# Reshaping a minibinder against a DUF4232 protein

The surface that the binder covered was a patch of strands bearing leucine, phenylalanine and tyrosine side chains, bordered by loops with acidic residues and exposed backbone. It belonged to our target, a DUF4232 domain-containing protein from Actinomycetes.

The target sequence: MPRISAKLGAVAAAALLALSVPSPAQAANGVLIVNGQVHVDPSGCYSSFRWPLVVENHTDEIALIFDSADCTGVSPELVYPGQRTISEYGDSVYIH

We began with this three-helix, 64-residue minibinder: SELSLAEKRRLVRENPPDETFEQFVERKAGGAPLSFEEQERLAKEFNEYQLQVALRKRRARAAQ

Structure prediction before any mutation:
């Protein structure tokens, strides 16, 4: 008794892809590198506790360095598009 | 005289804020596009907000 359940599985997989693919187009365009970790089309907050914090901004948005986790703490440092900054006190990076 | 940057950092780290910057921006701008100047201004406002929260939390603990 052969079953043709493979075709039903393929249809279900396609439906799941349609639900998971659309994401907001509100991310920065380009690459943000935080202590060597690469973030493509980044948005939001990226924490890194390695000293010093090295941020390379290859995006079209300004990045903001905060001196505590989760983009809290004092923010004295801005990283403009195309800039690289080494921060003695930074623990997280925000990008809009 | 005003608190130094190092003093502000220590105070805020010892008395964490109720909001992250991401939450603060969402509350202030509602997801609207922001110029670099507007983002710099909001970061300065967030620094002051966190300082005021930290001072309140420190005062509350000292009163216990």
């Amino acid at each position: 008794m052969p079953r043709i359940s493979a075709k039903l599985g393929a249809v279900a997989a396609a439906a799941l892809l349609a639900l998971s693919v659309p994401s907001p187009a509100q991310a920065a365009n380009g690459v943000l590198i935080v202590n060597g970790q690469v973030h493509v089309d980044p948005s939001g907050c990226y924490s890194s506790f390695r000293w010093p914090l090295v941020v390379e901004n290859h995006t079209d948005e300004i990045a903001l360095i905060f001196d505590s986790a989760d983009c809290t703490g004092v923010s004295p440092e801005l990283v403009y598009p195309g800039q690289r900054t080494i921060s003695e006190y930074g623990d997280s990076v925000y990008i809009h | 005289s005003e608190l130094s940057l190092a003093e502000k950092r220590r105070l805020v780290r010892e008395n964490p804020p109720d909001e992250t910057f991401e939450q603060f921006v969402e509350r202030k701008a509602g997801g609207a596009p922001l110029s670099f100047e507007e983002q710099e201004r909001l970061a300065k406002e967030f620094n002051e907000y966190q300082l005021q929260v930290a001072l309140r939390k420190r005062r509350a603990r000292a009163a216990q």

Every structure and binding outcome here was computed, and none was tested by experiment. Each design was made from, and compared with, the best one so far, which I'll call the template.

## Glutamate 19 to leucine, glutamate 40 to aspartate

This variant was predicted to engage the target far less strongly than the template. The binder's Glu19 had only grazed target Thr72, while Glu40, in helix 3, had rested against target Leu78. Aspartate may have been too short to reach, but the variant could not be placed reliably, and neither substitution was tried alone.

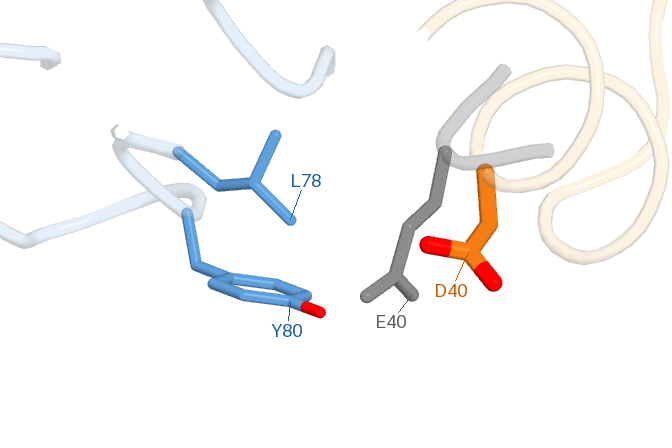
Glutamate 40 to aspartate, overlaid on the template's pose, with the old side chain gray, the new one orange, and target Leu78 and Tyr80 blue. These views use one predicted model apiece and draw its polar contacts as dashes; the description keeps to bonds found in a majority of the models.

## Glutamate 26 to lysine

Think of this substitution as a large downgrade to predicted binding. It reversed a charge in helix 2, where neither residue touched the target steadily. Contacts even appeared elsewhere, so they did not explain the loss.

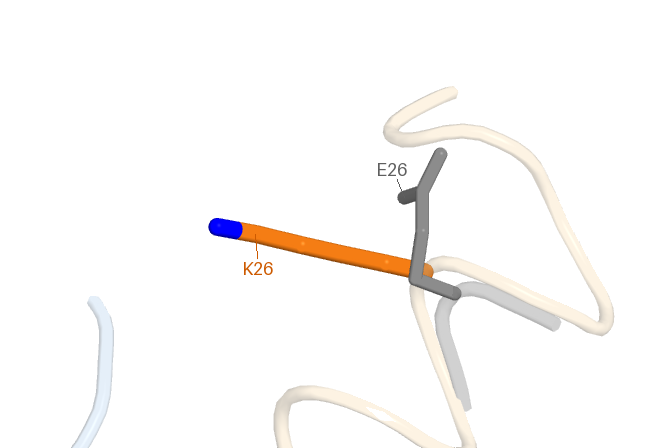
Glutamate 26 to lysine, with no target residue near enough to draw.

## Glutamate 40 to isoleucine, asparagine 47 to leucine

For this pair, the model expected binding to fall sharply. In helix 3, Glu40 had met target Leu78, and Asn47 had lain against target Val74 while hydrogen-bonding to the backbone of Ser75. No dependable pose emerged. Leucine's side chain cannot make that bond, which may have been part of the cost.

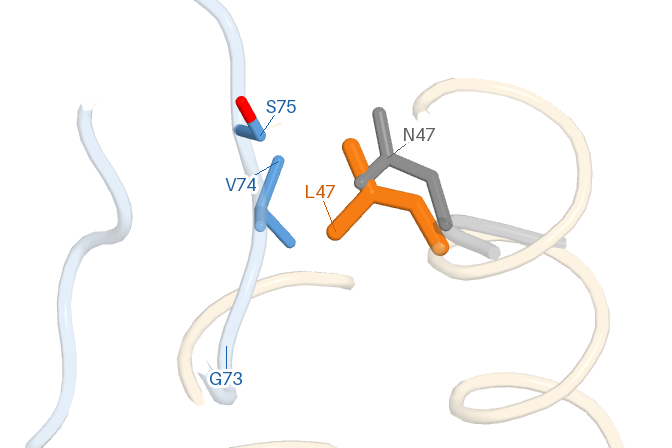
Asparagine 47 to leucine, overlaid on the template's pose beside target Gly73, Val74 and Ser75.

## Phenylalanine 36 to tyrosine, glutamine 39 to leucine

In the prediction, this design engaged the target more strongly than the template, and so replaced it. In helix 3, Phe36 had touched target Glu61, Ile62, Tyr80 and Pro81. Tyrosine, with its added hydroxyl, kept Ile62 and Pro81 and hydrogen-bonded to the backbone of target Asp60. Leucine at 39 stayed against target His96 and exchanged Ile62 for Leu64. The new bond, the greasier side chain or both may have helped.

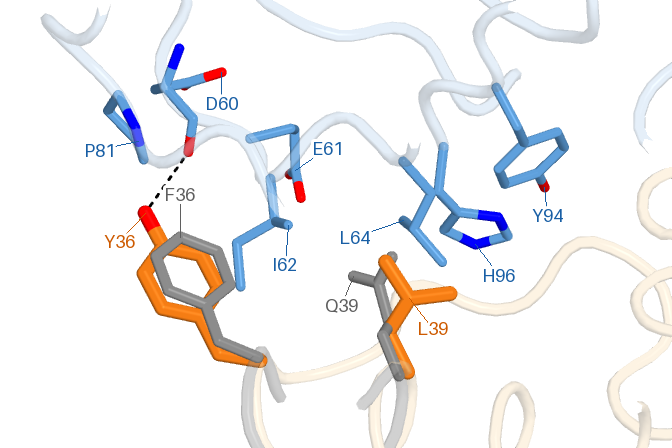
Phenylalanine 36 to tyrosine and glutamine 39 to leucine, among target Asp60, Ile62, Leu64, Pro81 and His96.

## Leucine 5 to glutamine

Think of this one as a downgrade to modelled binding. Leu5, in helix 1, had skimmed target Val74 and Ser75. Glutamine hydrogen-bonded to Ser75, but the binder's Arg9 lost its bond to that residue's backbone, perhaps a poor exchange.

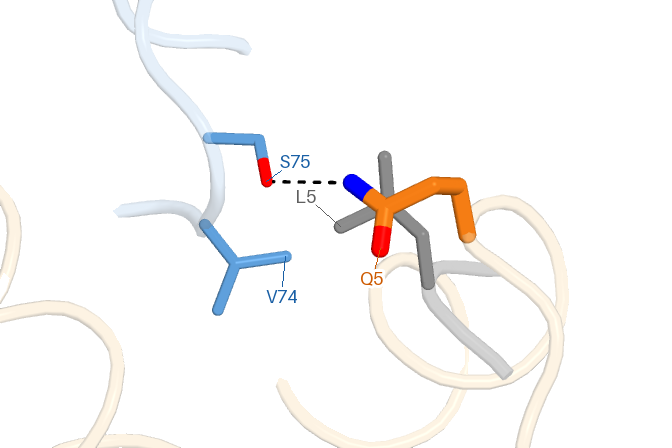
Leucine 5 to glutamine, beside target Val74 and Ser75.

## Glutamate 22 to isoleucine, phenylalanine 46 to valine

Here the model expected binding to fall steeply. Glu22, in helix 2, had leaned on target Gly44 and Tyr94, and Phe46, in helix 3, on target Phe66. The variant found no convincing position. Losing an aromatic contact could have hurt, as could putting beta-branched residues into helices.

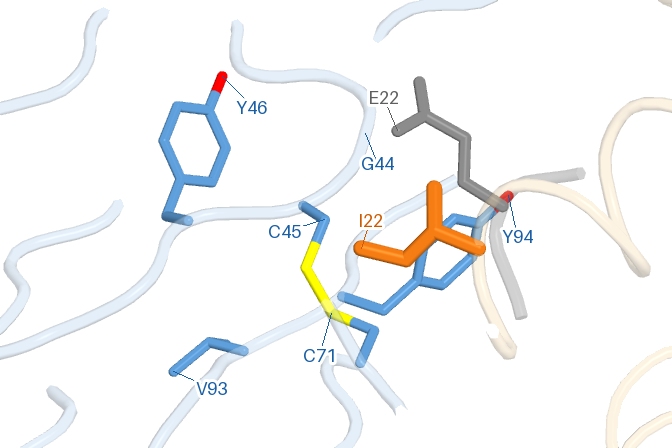
Glutamate 22 to isoleucine, overlaid on the template's pose near target Gly44, Cys45 and Tyr94.

## Threonine 20 to asparagine

The asparagine variant was computed to engage the target more strongly, and became the template. In the loop before helix 2, Thr20 had sat against target Asp70 and Thr72. Asparagine concentrated on Asp70, hydrogen-bonding to its backbone and side chain. Its amide probably suited this polar loop better than threonine's shorter side chain.

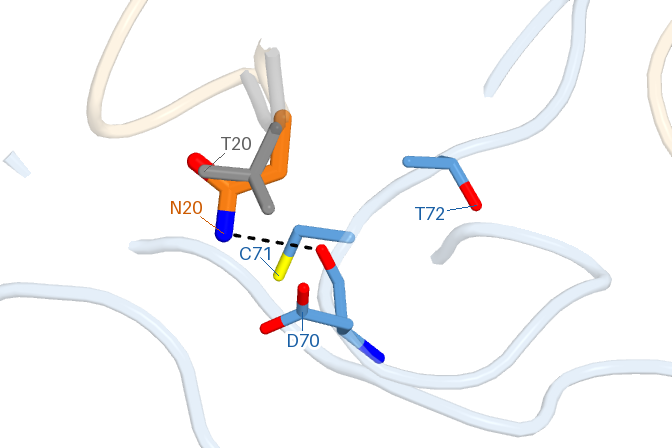
Threonine 20 to asparagine, beside target Asp70, Cys71 and Thr72.

## Lysine 8 to glutamine, alanine 43 to valine

Think of this pair as an upgrade to predicted binding; both substitutions were carried forward. In helix 1, Gln8 settled against target Val74, which lysine had hardly touched. In helix 3, Val43 reached target Leu64 and Pro76, which alanine had only brushed. Filling that hydrophobic gap plausibly helped, though the credit could not be divided.

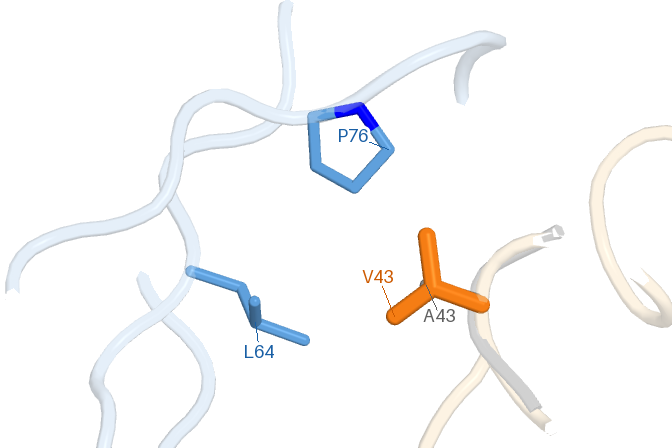
Alanine 43 to valine, with target Leu64 and Pro76.

## Valine 12 to threonine, leucine 34 to alanine

With these substitutions, binding was expected to fall. Val12, in helix 1, had pressed on target Val74, which the more polar threonine scarcely met. In the loop before helix 3, Leu34 had covered target His96, whereas alanine made no lasting contact. Either loss of packing could have been responsible.

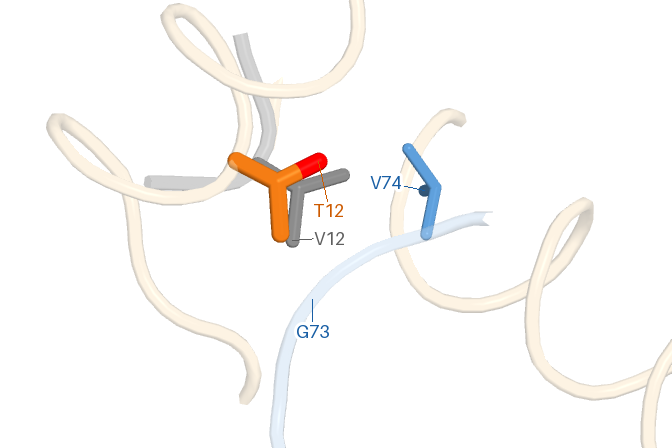
Valine 12 to threonine, near target Gly73 and Val74.

## Glutamate 22 to aspartate

This variant was predicted to engage the target about as strongly as the template, which stayed in place. The shorter acid in helix 2 kept target Tyr94 and let go of target Gly44, suggesting that the latter contact mattered little.

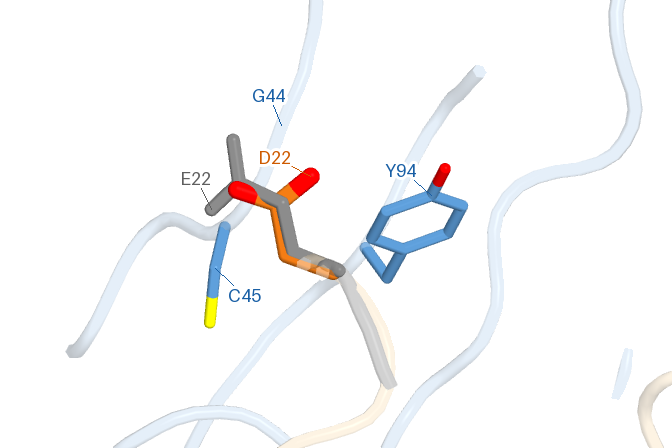
Glutamate 22 to aspartate, with target Gly44, Cys45 and Tyr94.

## Valine 12 to histidine, arginine 13 to asparagine

Count these helix 1 substitutions as a downgrade to computed binding. Histidine left target Val74 for Thr72 and Gly73, and hydrogen-bonded to Ser68. Asparagine lost arginine's bond to the backbone of target Asp67, and the binder's Arg9 lost its bonds to the backbone of target Val74 and Ser75. The new contacts apparently did not compensate.

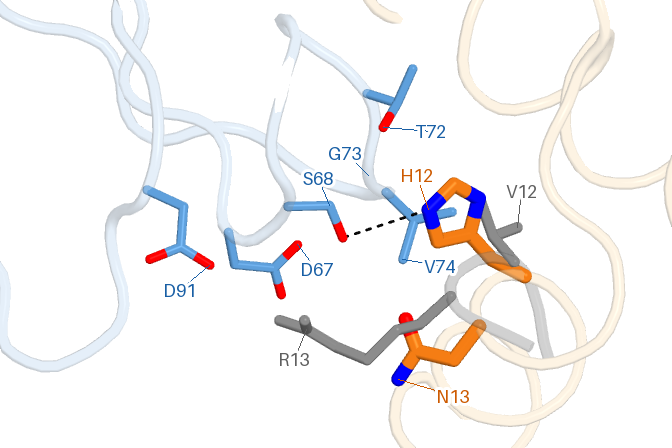
Valine 12 to histidine and arginine 13 to asparagine, near target Asp67, Ser68, Thr72, Gly73 and Val74.

## Asparagine 20 to methionine, phenylalanine 21 to valine

For this design, the model expected binding to fall a long way. Methionine still touched target Asp70 but gave up the hydrogen bond to its backbone. Phe21, in helix 2, had nestled among target Leu64, Phe66 and Tyr94, with a backbone-to-backbone bond to Cys71. Valine kept only Phe66 and Tyr94, so polar and hydrophobic losses may both have counted.

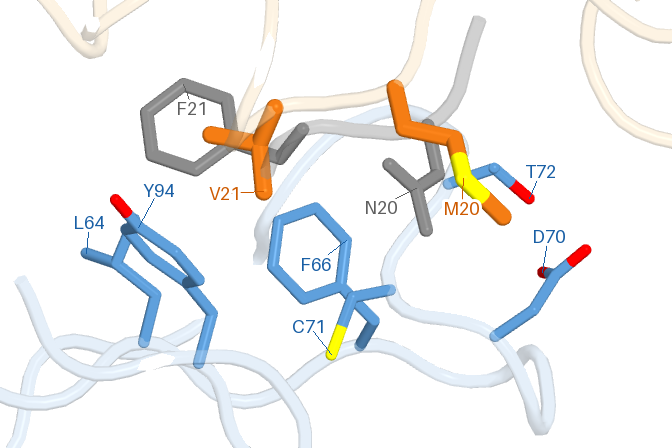
Asparagine 20 to methionine and phenylalanine 21 to valine, among target Leu64, Phe66, Asp70, Cys71 and Tyr94.

## Glycine 31 to asparagine

As modelled, this variant engaged the target about as strongly as the template, and was not kept. Both residues only brushed target Gln26, so this loop position seemed to contribute little.

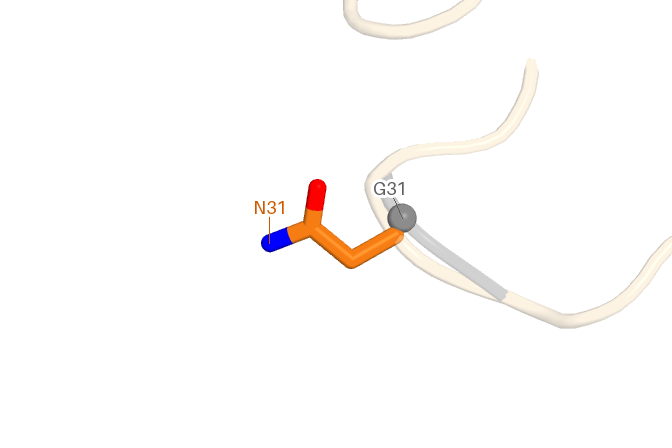
Glycine 31 to asparagine, with no target residue close enough to show.

## Phenylalanine 21 to arginine, proline 33 to aspartate

Think of this pair as a severe downgrade to expected binding. The binder took a different pose, with Arg21 meeting target Ser75, Pro76 and Glu77, away from phenylalanine's hydrophobic site. In the loop, Asp33 lost proline's contact with target Gln26. A charge was probably unwelcome where the ring had sat, though the loop substitution may have contributed.

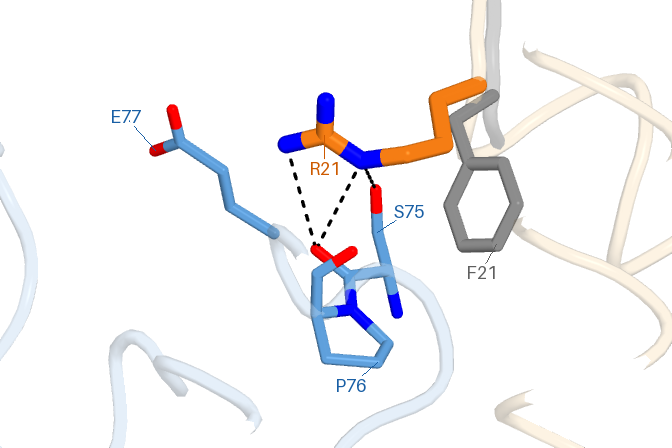
Phenylalanine 21 to arginine, with the old binder overlaid on the new pose near target Ser75, Pro76 and Glu77.

## Phenylalanine 21 to leucine, alanine 32 to proline

The model expected binding to drop heavily. Leucine kept target Phe66, Tyr94 and the backbone bond to Cys71, but missed Leu64. Proline lost the hydrogen bond between the binder's loop backbone and target His96. Either the smaller side chain or the constrained loop could have been to blame.

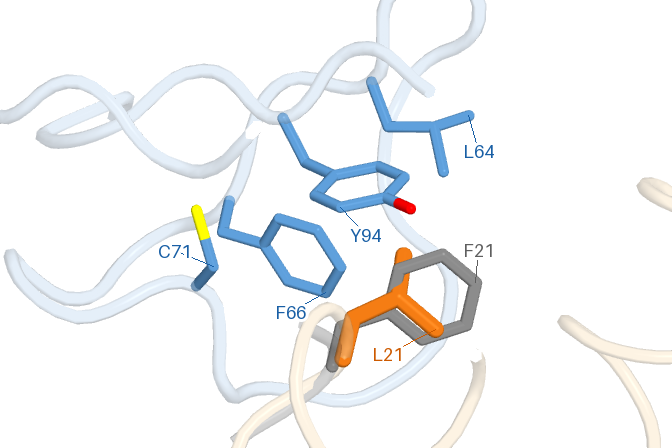
Phenylalanine 21 to leucine, with target Leu64, Phe66, Cys71 and Tyr94.

## Glutamate 19 to tryptophan

The tryptophan variant was predicted to engage the target about as strongly as the template, which was retained. Glutamate had grazed target Thr72, and tryptophan found no steady partner, so added bulk in this loop apparently bought nothing.

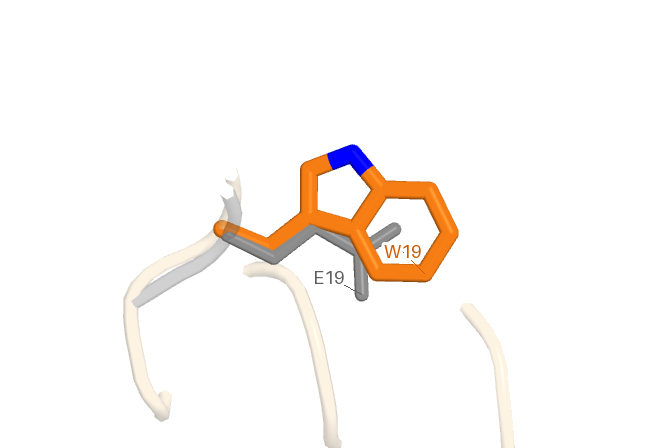
Glutamate 19 to tryptophan, with no target residue within drawing range.

## The resulting binder

The best design carried Gln8, Asn20, Tyr36, Leu39 and Val43. It was predicted to bind far better than the starting design, with a confidently modelled interface.

Its sequence: SELSLAEQRRLVRENPPDENFEQFVERKAGGAPLSYEELERLVKEFNEYQLQVALRKRRARAAQ

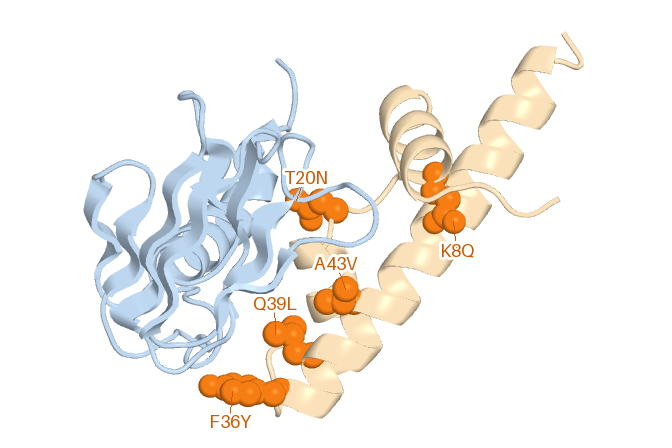
The whole final complex, with the target pale blue, the binder pale orange and the substituted side chains as orange spheres.

So what did this target want? Over its strands, the predictions favored hydrophobic side chains: Phe21 against target Leu64, Phe66 and Tyr94, Phe46 against target Phe66, and aliphatic residues at binder positions 39 and 43 near target Ile62, Leu64 and Pro76.

Around that patch, they favored side chains that could hydrogen-bond to the target's loop backbone, namely the binder's Arg9, Arg13, Asn20, Tyr36, Asn47 and Gln50, with Arg9 also forming a salt bridge to target Asp67. They also favored keeping Gln8 and Val12 on target Val74, Ala32 and Leu34 by target His96, and Glu40 by target Leu78 and Tyr80.

As for what to avoid, every design that replaced the binder's Phe21, Glu40, Phe46 or Asn47 was predicted to bind far worse, although each carried two substitutions. The predictions also disfavored glutamine at binder position 5 and, strongly, lysine at 26, even though neither position had been in firm contact with the target.